The target is a protein from Flavobacteriales bacteria, annotated as containing an autotransporter adhesin head GIN domain. Its binding site spans several strands and neighbouring loops, mixing hydrophobic side chains with polar groups and exposed backbone.

Target sequence: MRIWFVSLFLLVATFCYSQKSIKKKFRGTYEGEIPSYQVFNGSLPLEIAKTSISVELSKSKISMKIGMLSYEGNLSLSSTETEIIILATIEGLSIPEKITLNKKNKAMIRFGRSPQPNARLTKVKRSKK

Starting binder, a helical miniprotein of 93 residues: SIEELYIELGRAILRLPGSSPEDVIEVLEKLIKAEKGVAKRLLKNFLKKFKKAVKEGKSKEELYKMALFFYALFLALIGKDPNEYLKKAAEAQ

Modelled complex:
């Protein structure tokens, strides 16, 4: 009985953390926009214009382009029944990027950090680049 | 301190419409010397683009929007709250 519970626990744990790389069907380019938002210097609102965002997922790396910023990160993957959860670690930065990818429709959410809003991205079909 | 430099950058950006873009460049250069890794590279990249925009004769409004956009986006990336830094920048003279 204990051996079976240990085996079941290992199976569940392996399933939750088994993805070391992104499956081929999810690789590619995702595009969307970060909506416009406000920052404040005390009480005075300052507008940050909406910005294009592009995320490129490969087997084990992520490339990010947000306006004039371009950077790459390494992937740490986990998943639920419905989503792939991506933590992209960027060398030299302490806070990873958080991205979720819906397994069914491939809708991507890149989580912003307050006050920056979340971005919704969609997969671009048959990227030639 | 590097924290004071980030506040100084915010101040230079907020003052840009009535001042000189060279003030922003000066603080960016100080930050680049103090920073490391990806943060340093991204600051260098922005400095290059900002200097180009200045030489191309972009308006101070365009330069202000460009710098404010970078500041908010970059601070969020490195884990700093742009609202807190802009508040401190506005309070400093």
């Amino acid at each position: 009985m204990r051996i079976w519970f240990v085996s079941l626990f290992l199976l569940v744990a392996t399933f939750c953390y088994s993805q070391k790389s992104i499956k081929k069907k999810f690789r590619g380019t995702y595009e969307g926009e970060i909506p416009s938002y406000q920052v404040f210097n005390g009480s005075l609102p300052l507008e940050i214009a909406k910005t294009s965002i592009s995320v490129e997922l490969s087997k084990s790396k992520i490339s990010m382009k947000i306006g004039m910023l371009s950077y790459e990160g390494n992937l740490s993957l986990s998943s639920t029944e419905t989503e792939i959860i991506i933590l992209a670690t960027i060398e030299g930065l302490s806070i990873p990027e958080k991205i979720t990818l819906n397994k069914k429709n491939k809708a991507m959410i890149r989580f912003g950090r307050s006050p920056q809003p979340n971005a919704r991205l969609t997969k671009v079909k048959r990227s030639k680049k | 301190s590097i924290e004071e430099l980030y506040i100084e950058l915010g101040r230079a950006i907020l003052r840009l419409p009535g001042s000189s873009p060279e003030d922003v460049i000066e603080v960016l250069e100080k930050l680049i010397k103090a920073e490391k890794g990806v943060a340093k590279r991204l600051l260098k990249n922005f400095l290059k683009k900002f200097k180009k925009a200045v030489k191309e004769g972009k308006s101070k409004e365009e330069l202000y929007k460009m710098a404010l956009f970078f500041y908010a986006l970059f601070l969020a990336l490195i884990g700093k709250d742009p609202n807190e830094y802009l508040k401190k920048a506005a309070e400093a003279q």

The binder meets this site through helices 3, 4 and 5. Each variant is compared with the template, the best design so far, and all mutations are in the binder. Every structure and binding effect here is computed, not measured.

## Variant 1: A90M

Ala90, in helix 5, rests against target Asn41. With methionine here, predicted affinity falls sharply. No reliable binding pose emerges, so the cause is uncertain, though the longer side chain may not fit.

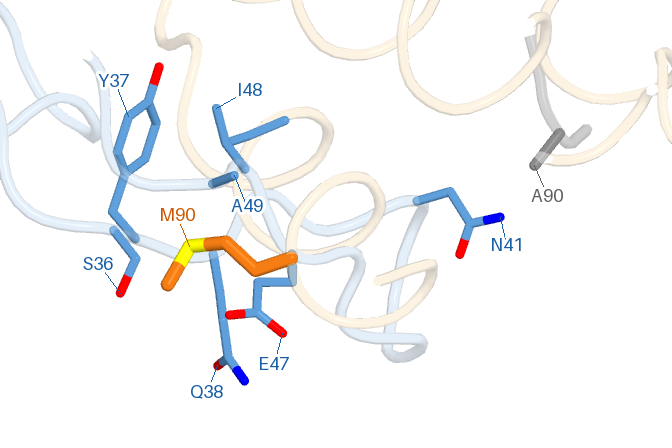
A90M overlaid on the template's pose near target Asn41, with the old side chain gray, the new one orange and target residues blue. Each close-up shows one of several predicted models, with close polar atoms joined by dashes; the text follows the consensus of the predictions, so the two can differ.

## Variant 2: F69M

Phe69, in helix 4, lies against target Ile48, Thr51 and Met68. The predicted effect is strongly negative. Methionine keeps only the Ile48 contact, and the binder shifts. A flexible chain probably cannot replace the broad ring that bridged these residues.

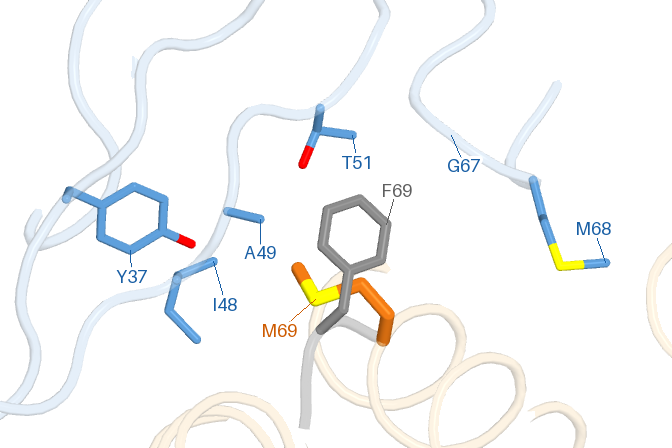
F69M beside target Ile48, Thr51 and Met68.

## Variant 3: F46Y + L86F

Phe46 in helix 3 touches target Met68, while Leu86 in helix 5 touches target Val39 and Asn41. Predicted affinity falls. Both replacements keep their partners, and Phe86 also reaches target Leu46, but binder Leu68 loses its packing. The extra bulk may disturb the fit nearby.

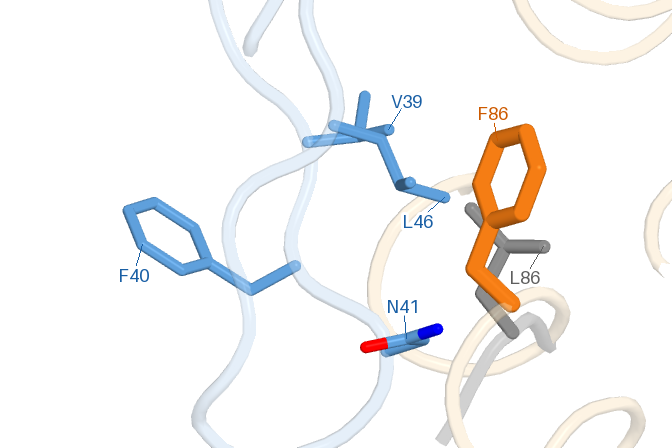
L86F among target Val39, Asn41 and Leu46.

## Variant 4: L77E + P82W

Leu77 in helix 4 contacts target Tyr71 and Leu93, and Pro82 in helix 5 contacts target Val39 and Pro115. A steep fall in predicted affinity follows. Glu77 forms a salt bridge with target Arg110 and a hydrogen bond to Tyr71, but sits near the like-charged Glu97. Trp82 gains contacts, while binder Asn83 loses its hydrogen bond. Either charge in a largely hydrophobic patch or crowding by tryptophan could be responsible.

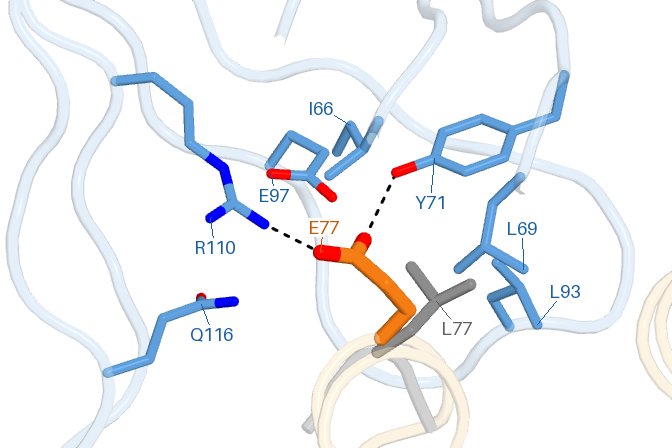
L77E with target Tyr71, Leu93, Glu97 and Arg110.

## Variant 5: A90S

Serine adds just a hydroxyl to Ala90, the neighbour of target Asn41. The predicted effect is strongly negative, again without a dependable pose. Since methionine also fares badly, this position may need a residue that is both small and nonpolar.

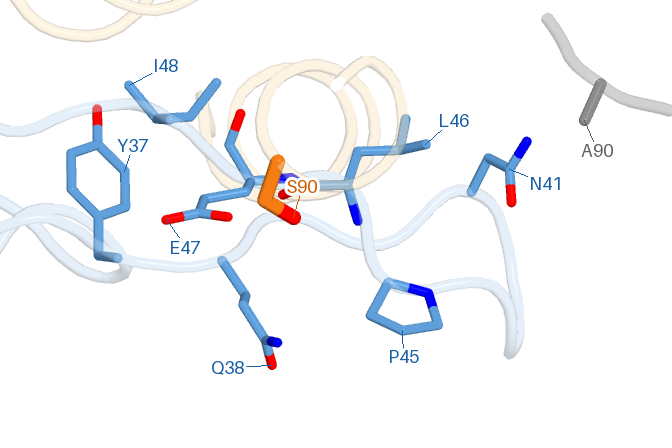
A90S overlaid on the template's pose near target Asn41.

## Variant 6: V38A + N83T

Val38 in helix 3 touches target Ile90. Asn83 in helix 5 touches target Val39 and hydrogen-bonds to the Phe40 backbone. Predicted affinity falls a long way. No trustworthy pose is available to explain why, although shortening both side chains could loosen two separate parts of the interface.

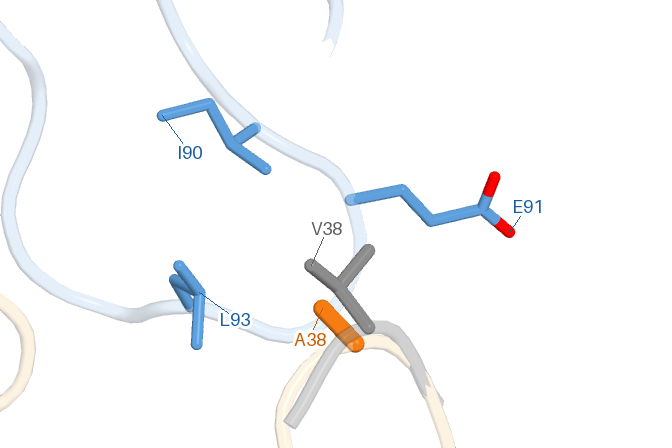
V38A overlaid on the template's pose near target Ile90, Glu91 and Leu93.

## Variant 7: L86F

Leu86, against target Val39 and Asn41, now changes alone. The predicted effect is negative. The ring adds a contact with target Leu46, but binder Pro82 loses target Val39, suggesting that a larger residue displaces its neighbours. This mutation could be enough to explain variant 3.

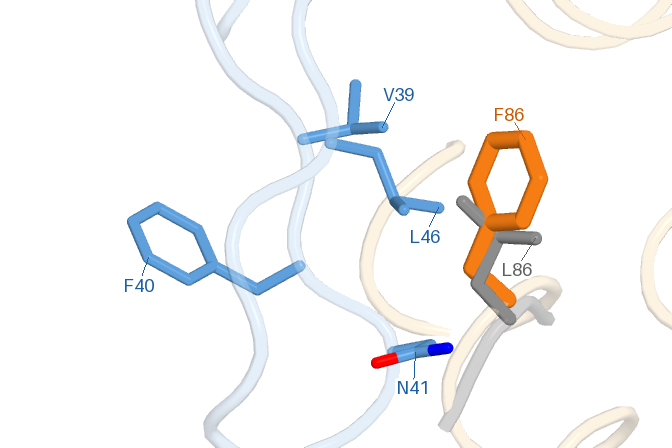
L86F beside target Val39, Phe40, Asn41 and Leu46.

## Variant 8: A76I

Ala76, in helix 4, makes a backbone hydrogen bond to target Arg113. Predicted affinity rises, and this variant becomes the template. Isoleucine preserves the bond and adds packing against target Arg113 and Pro115. It probably fills space that alanine left empty beside this loop.

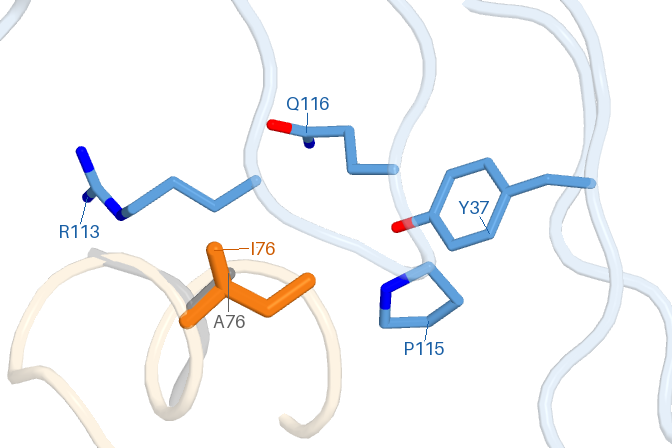
A76I next to target Arg113, Pro115 and Gln116.

## Variant 9: L42T + N83L

Leu42 in helix 3 only grazes target Leu69 and Ser70, while Asn83 touches target Phe40 and bonds to its backbone. The predicted effect is heavily negative. Thr42 remains marginal. Leu83 contacts target Val39, Phe40 and Pro115, but its side chain cannot hydrogen-bond. Losing that anchor is a plausible cause, though the threonine may contribute.

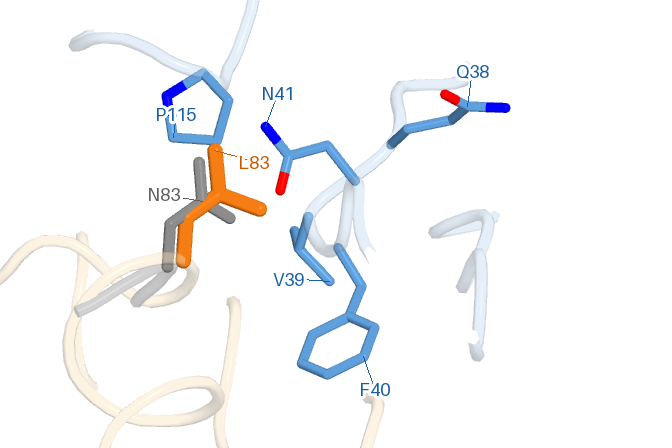
N83L against target Val39, Phe40 and Pro115.

## Variant 10: L73M + L77A

In helix 4, Leu73 contacts target Ile66 and Leu69, and Leu77 contacts target Tyr71 and Leu93. Predicted affinity falls markedly. Met73 retains both partners, whereas Ala77 hardly reaches the target. Lost hydrophobic packing at position 77 is the likelier explanation.

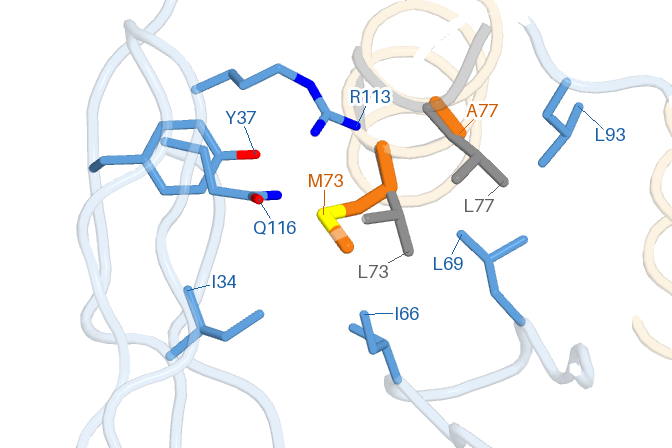
L73M + L77A near target Ile66, Leu69 and Leu93.

## Variant 11: R41F + L86I

Arg41 in helix 3 hydrogen-bonds to the backbone of target Ser70, and Leu86 sits on target Val39 and Asn41. The result is a large fall in predicted affinity. Phe41 cannot make the bond and offers little packing in exchange. Ile86 keeps its partners, but binder Ile76 loses its bond to target Arg113. These lost bonds may matter, though neither mutation can be singled out.

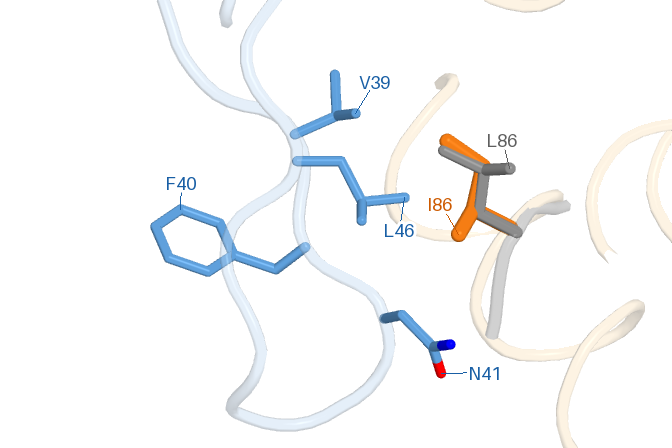
L86I beside target Val39 and Asn41.

## Variant 12: L73Q + F74Y

Leu73 touches target Ile66 and Leu69, and adjacent Phe74 just brushes the latter. Predicted affinity is essentially unchanged, so the template stays. Gln73 keeps both contacts and hydrogen-bonds to target Gln116, while Tyr74 remains peripheral. Position 73 appears to tolerate polarity.

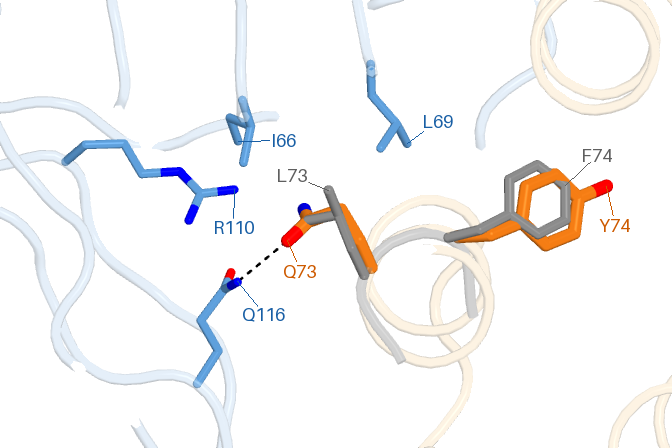
L73Q + F74Y near target Ile66, Leu69 and Gln116.

## Variant 13: L42N + A72V

Leu42 skims target Leu69 and Ser70, while Ala72 in helix 4 touches target Ile48. The predicted effect is positive, and both mutations join A76I in the template. Asn42 contacts target Leu69 and hydrogen-bonds to the Ser70 backbone. Val72 spans target Val39 and Ile48, and binder Arg41 gains a salt bridge with target Glu72. The new bonds and the fuller hydrophobic packing could all contribute.

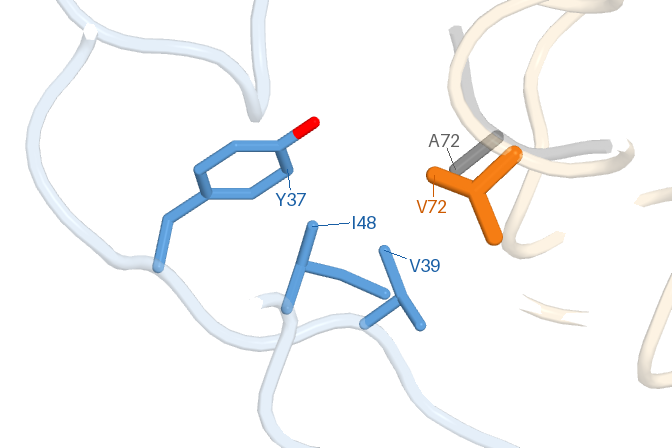
A72V with target Tyr37, Val39 and Ile48.

## Variant 14: I78L

Ile78, in helix 4, leans on target Leu93. The predicted effect is neutral, and the template is retained. Leucine makes only faint contact with that residue, suggesting that close packing here counts for little.

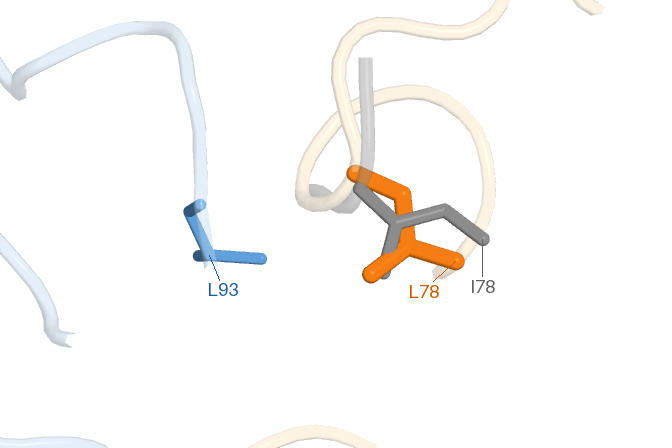
I78L near target Leu93.

## Variant 15: F70L

Phe70, in helix 4, covers target Met68 and Leu69. With leucine, predicted affinity falls. The smaller residue reaches only Met68, and binder Asn45 and Phe46 lose their hydrogen bond and packing, respectively, with that same target residue. The ring probably helps organize this cluster.

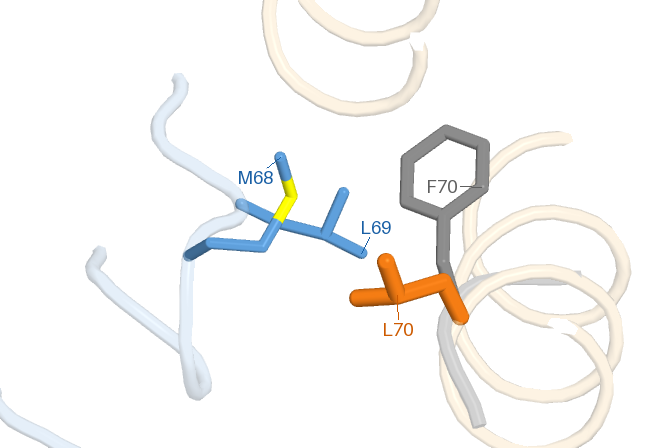
F70L beside target Met68 and Leu69.

## Variant 16: V72K + I78L

Val72 contacts target Val39 and Ile48, and Ile78 contacts target Leu93. The predicted effect is negative. Lys72 reaches target Leu46 and bonds to the Glu47 backbone, keeping Ile48 but leaving Val39. Because I78L alone is neutral, the lysine is the likely cause: a long, charged chain seems ill suited to this hydrophobic spot.

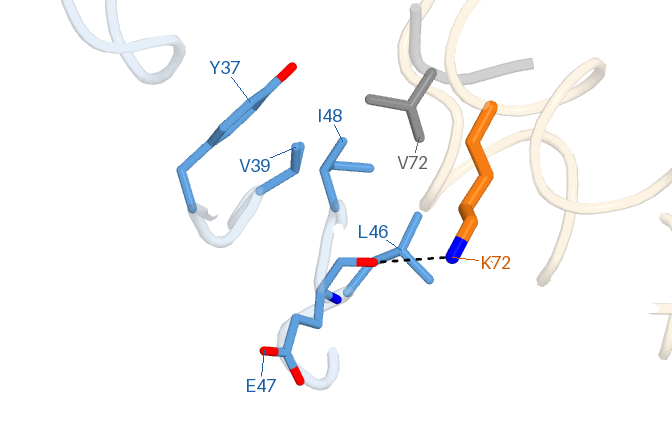
V72K among target Val39, Leu46, Glu47 and Ile48.

## Variant 17: F69Y + L73D

In the current template, Phe69 touches target Ile48 and Thr51, and Leu73 also touches Thr51. Predicted affinity rises, so both mutations are carried forward. Tyr69 lies against target Ile48 and Ala49, and Asp73 against target Leu69. Binder Met66, Leu68 and Val72 also gain contacts. Helix 4 may settle better while keeping a ring at position 69, but the contacts do not show which mutation matters.

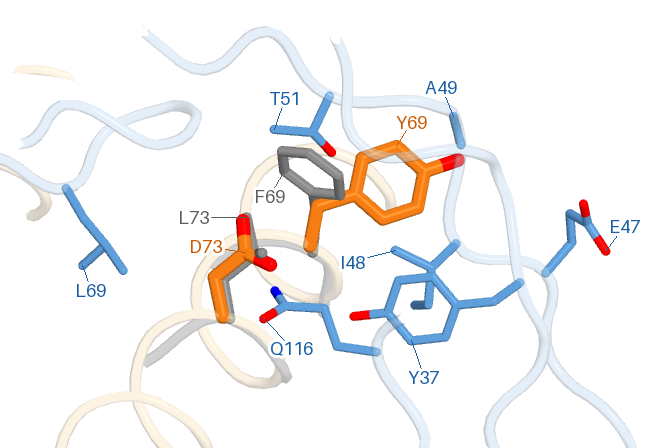
F69Y + L73D near target Ile48, Ala49, Thr51 and Leu69.

## Variant 18: V38A + N42M

Val38 touches target Ile90, while Asn42 contacts target Leu69 and bonds to the Ser70 backbone. Predicted affinity falls. Ala38 is nearly out of reach of the target, and Met42 touches target Leu69 and Tyr71 but gives up the bond. Binder Leu77 also loses packing. Together these losses probably outweigh new hydrogen bonds from binder Asp73.

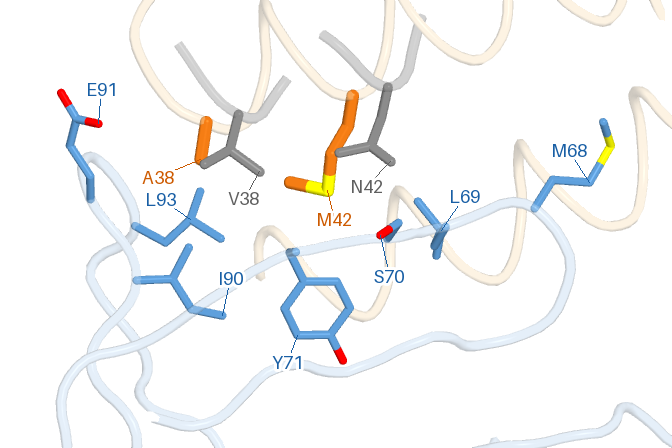
V38A + N42M near target Leu69, Ser70, Tyr71 and Ile90.

## Variant 19: D73S

Asp73 rests on target Leu69. Predicted affinity holds about level with serine, and the template is kept. Ser73 makes only glancing contact with target Tyr37, Leu69 and Gln116, so a negative charge here seems unnecessary.

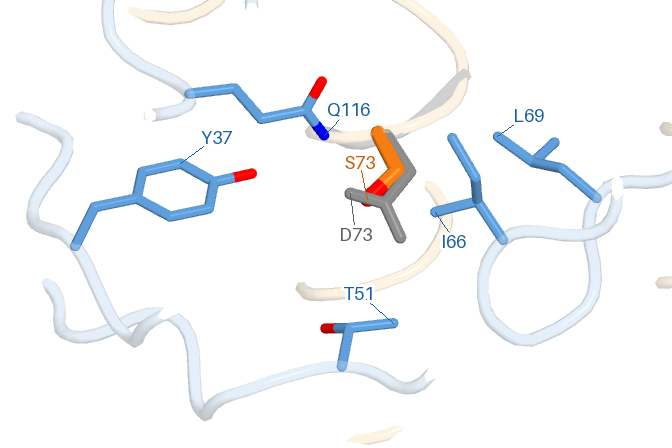
D73S near target Tyr37, Leu69 and Gln116.

## The resulting design

The best design is variant 17, which carries L42N + F69Y + A72V + L73D + A76I. Its predicted affinity is far above that of the starting binder, and its interface is modelled with confidence.

Final sequence: SIEELYIELGRAILRLPGSSPEDVIEVLEKLIKAEKGVAKRNLKNFLKKFKKAVKEGKSKEELYKMALYFYVDFLILIGKDPNEYLKKAAEAQ

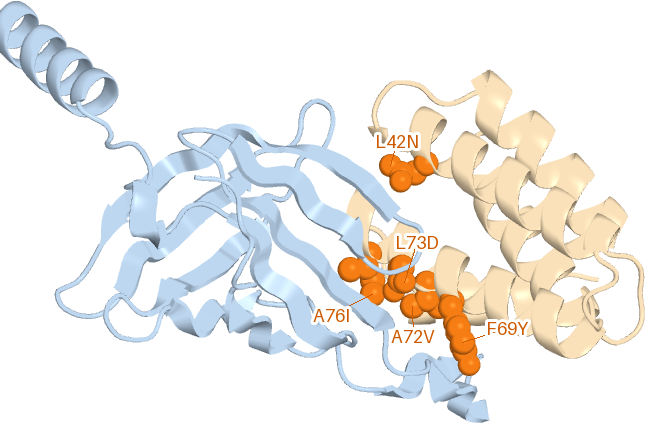
The final complex, with the target pale blue, the binder pale orange and side chains that differ from the start as orange spheres.

## What this target wants

The predictions favor a mostly hydrophobic face on binder helix 4. That means aromatic rings at position 69, over target Ile48, and position 70, by target Leu69. It also means medium aliphatic residues: Val72 against target Val39 and Ile48, Ile76 at the target's Arg113 loop, and Leu77 against target Tyr71 and Leu93.

On the flanking helices, the favored design has Asn42 and Asn83 bonding to the backbone of target Ser70 and Phe40, and Val38 covering target Ile90. Evidence for these, and for Val72 and Leu77, comes from paired mutations and is less certain. Near target Asn41, the predictions prefer leucine at binder position 86 and alanine at 90. Position 73 accepts several polar residues, and 78 takes either isoleucine or leucine.

The predictions argue against removing the rings at 69 and 70, placing charge at 72 or 77, shrinking 38 or 77, enlarging 86 or 90, and trading backbone hydrogen bonds for hydrophobic bulk. An added contact seems to help only when the surrounding fit can accommodate it.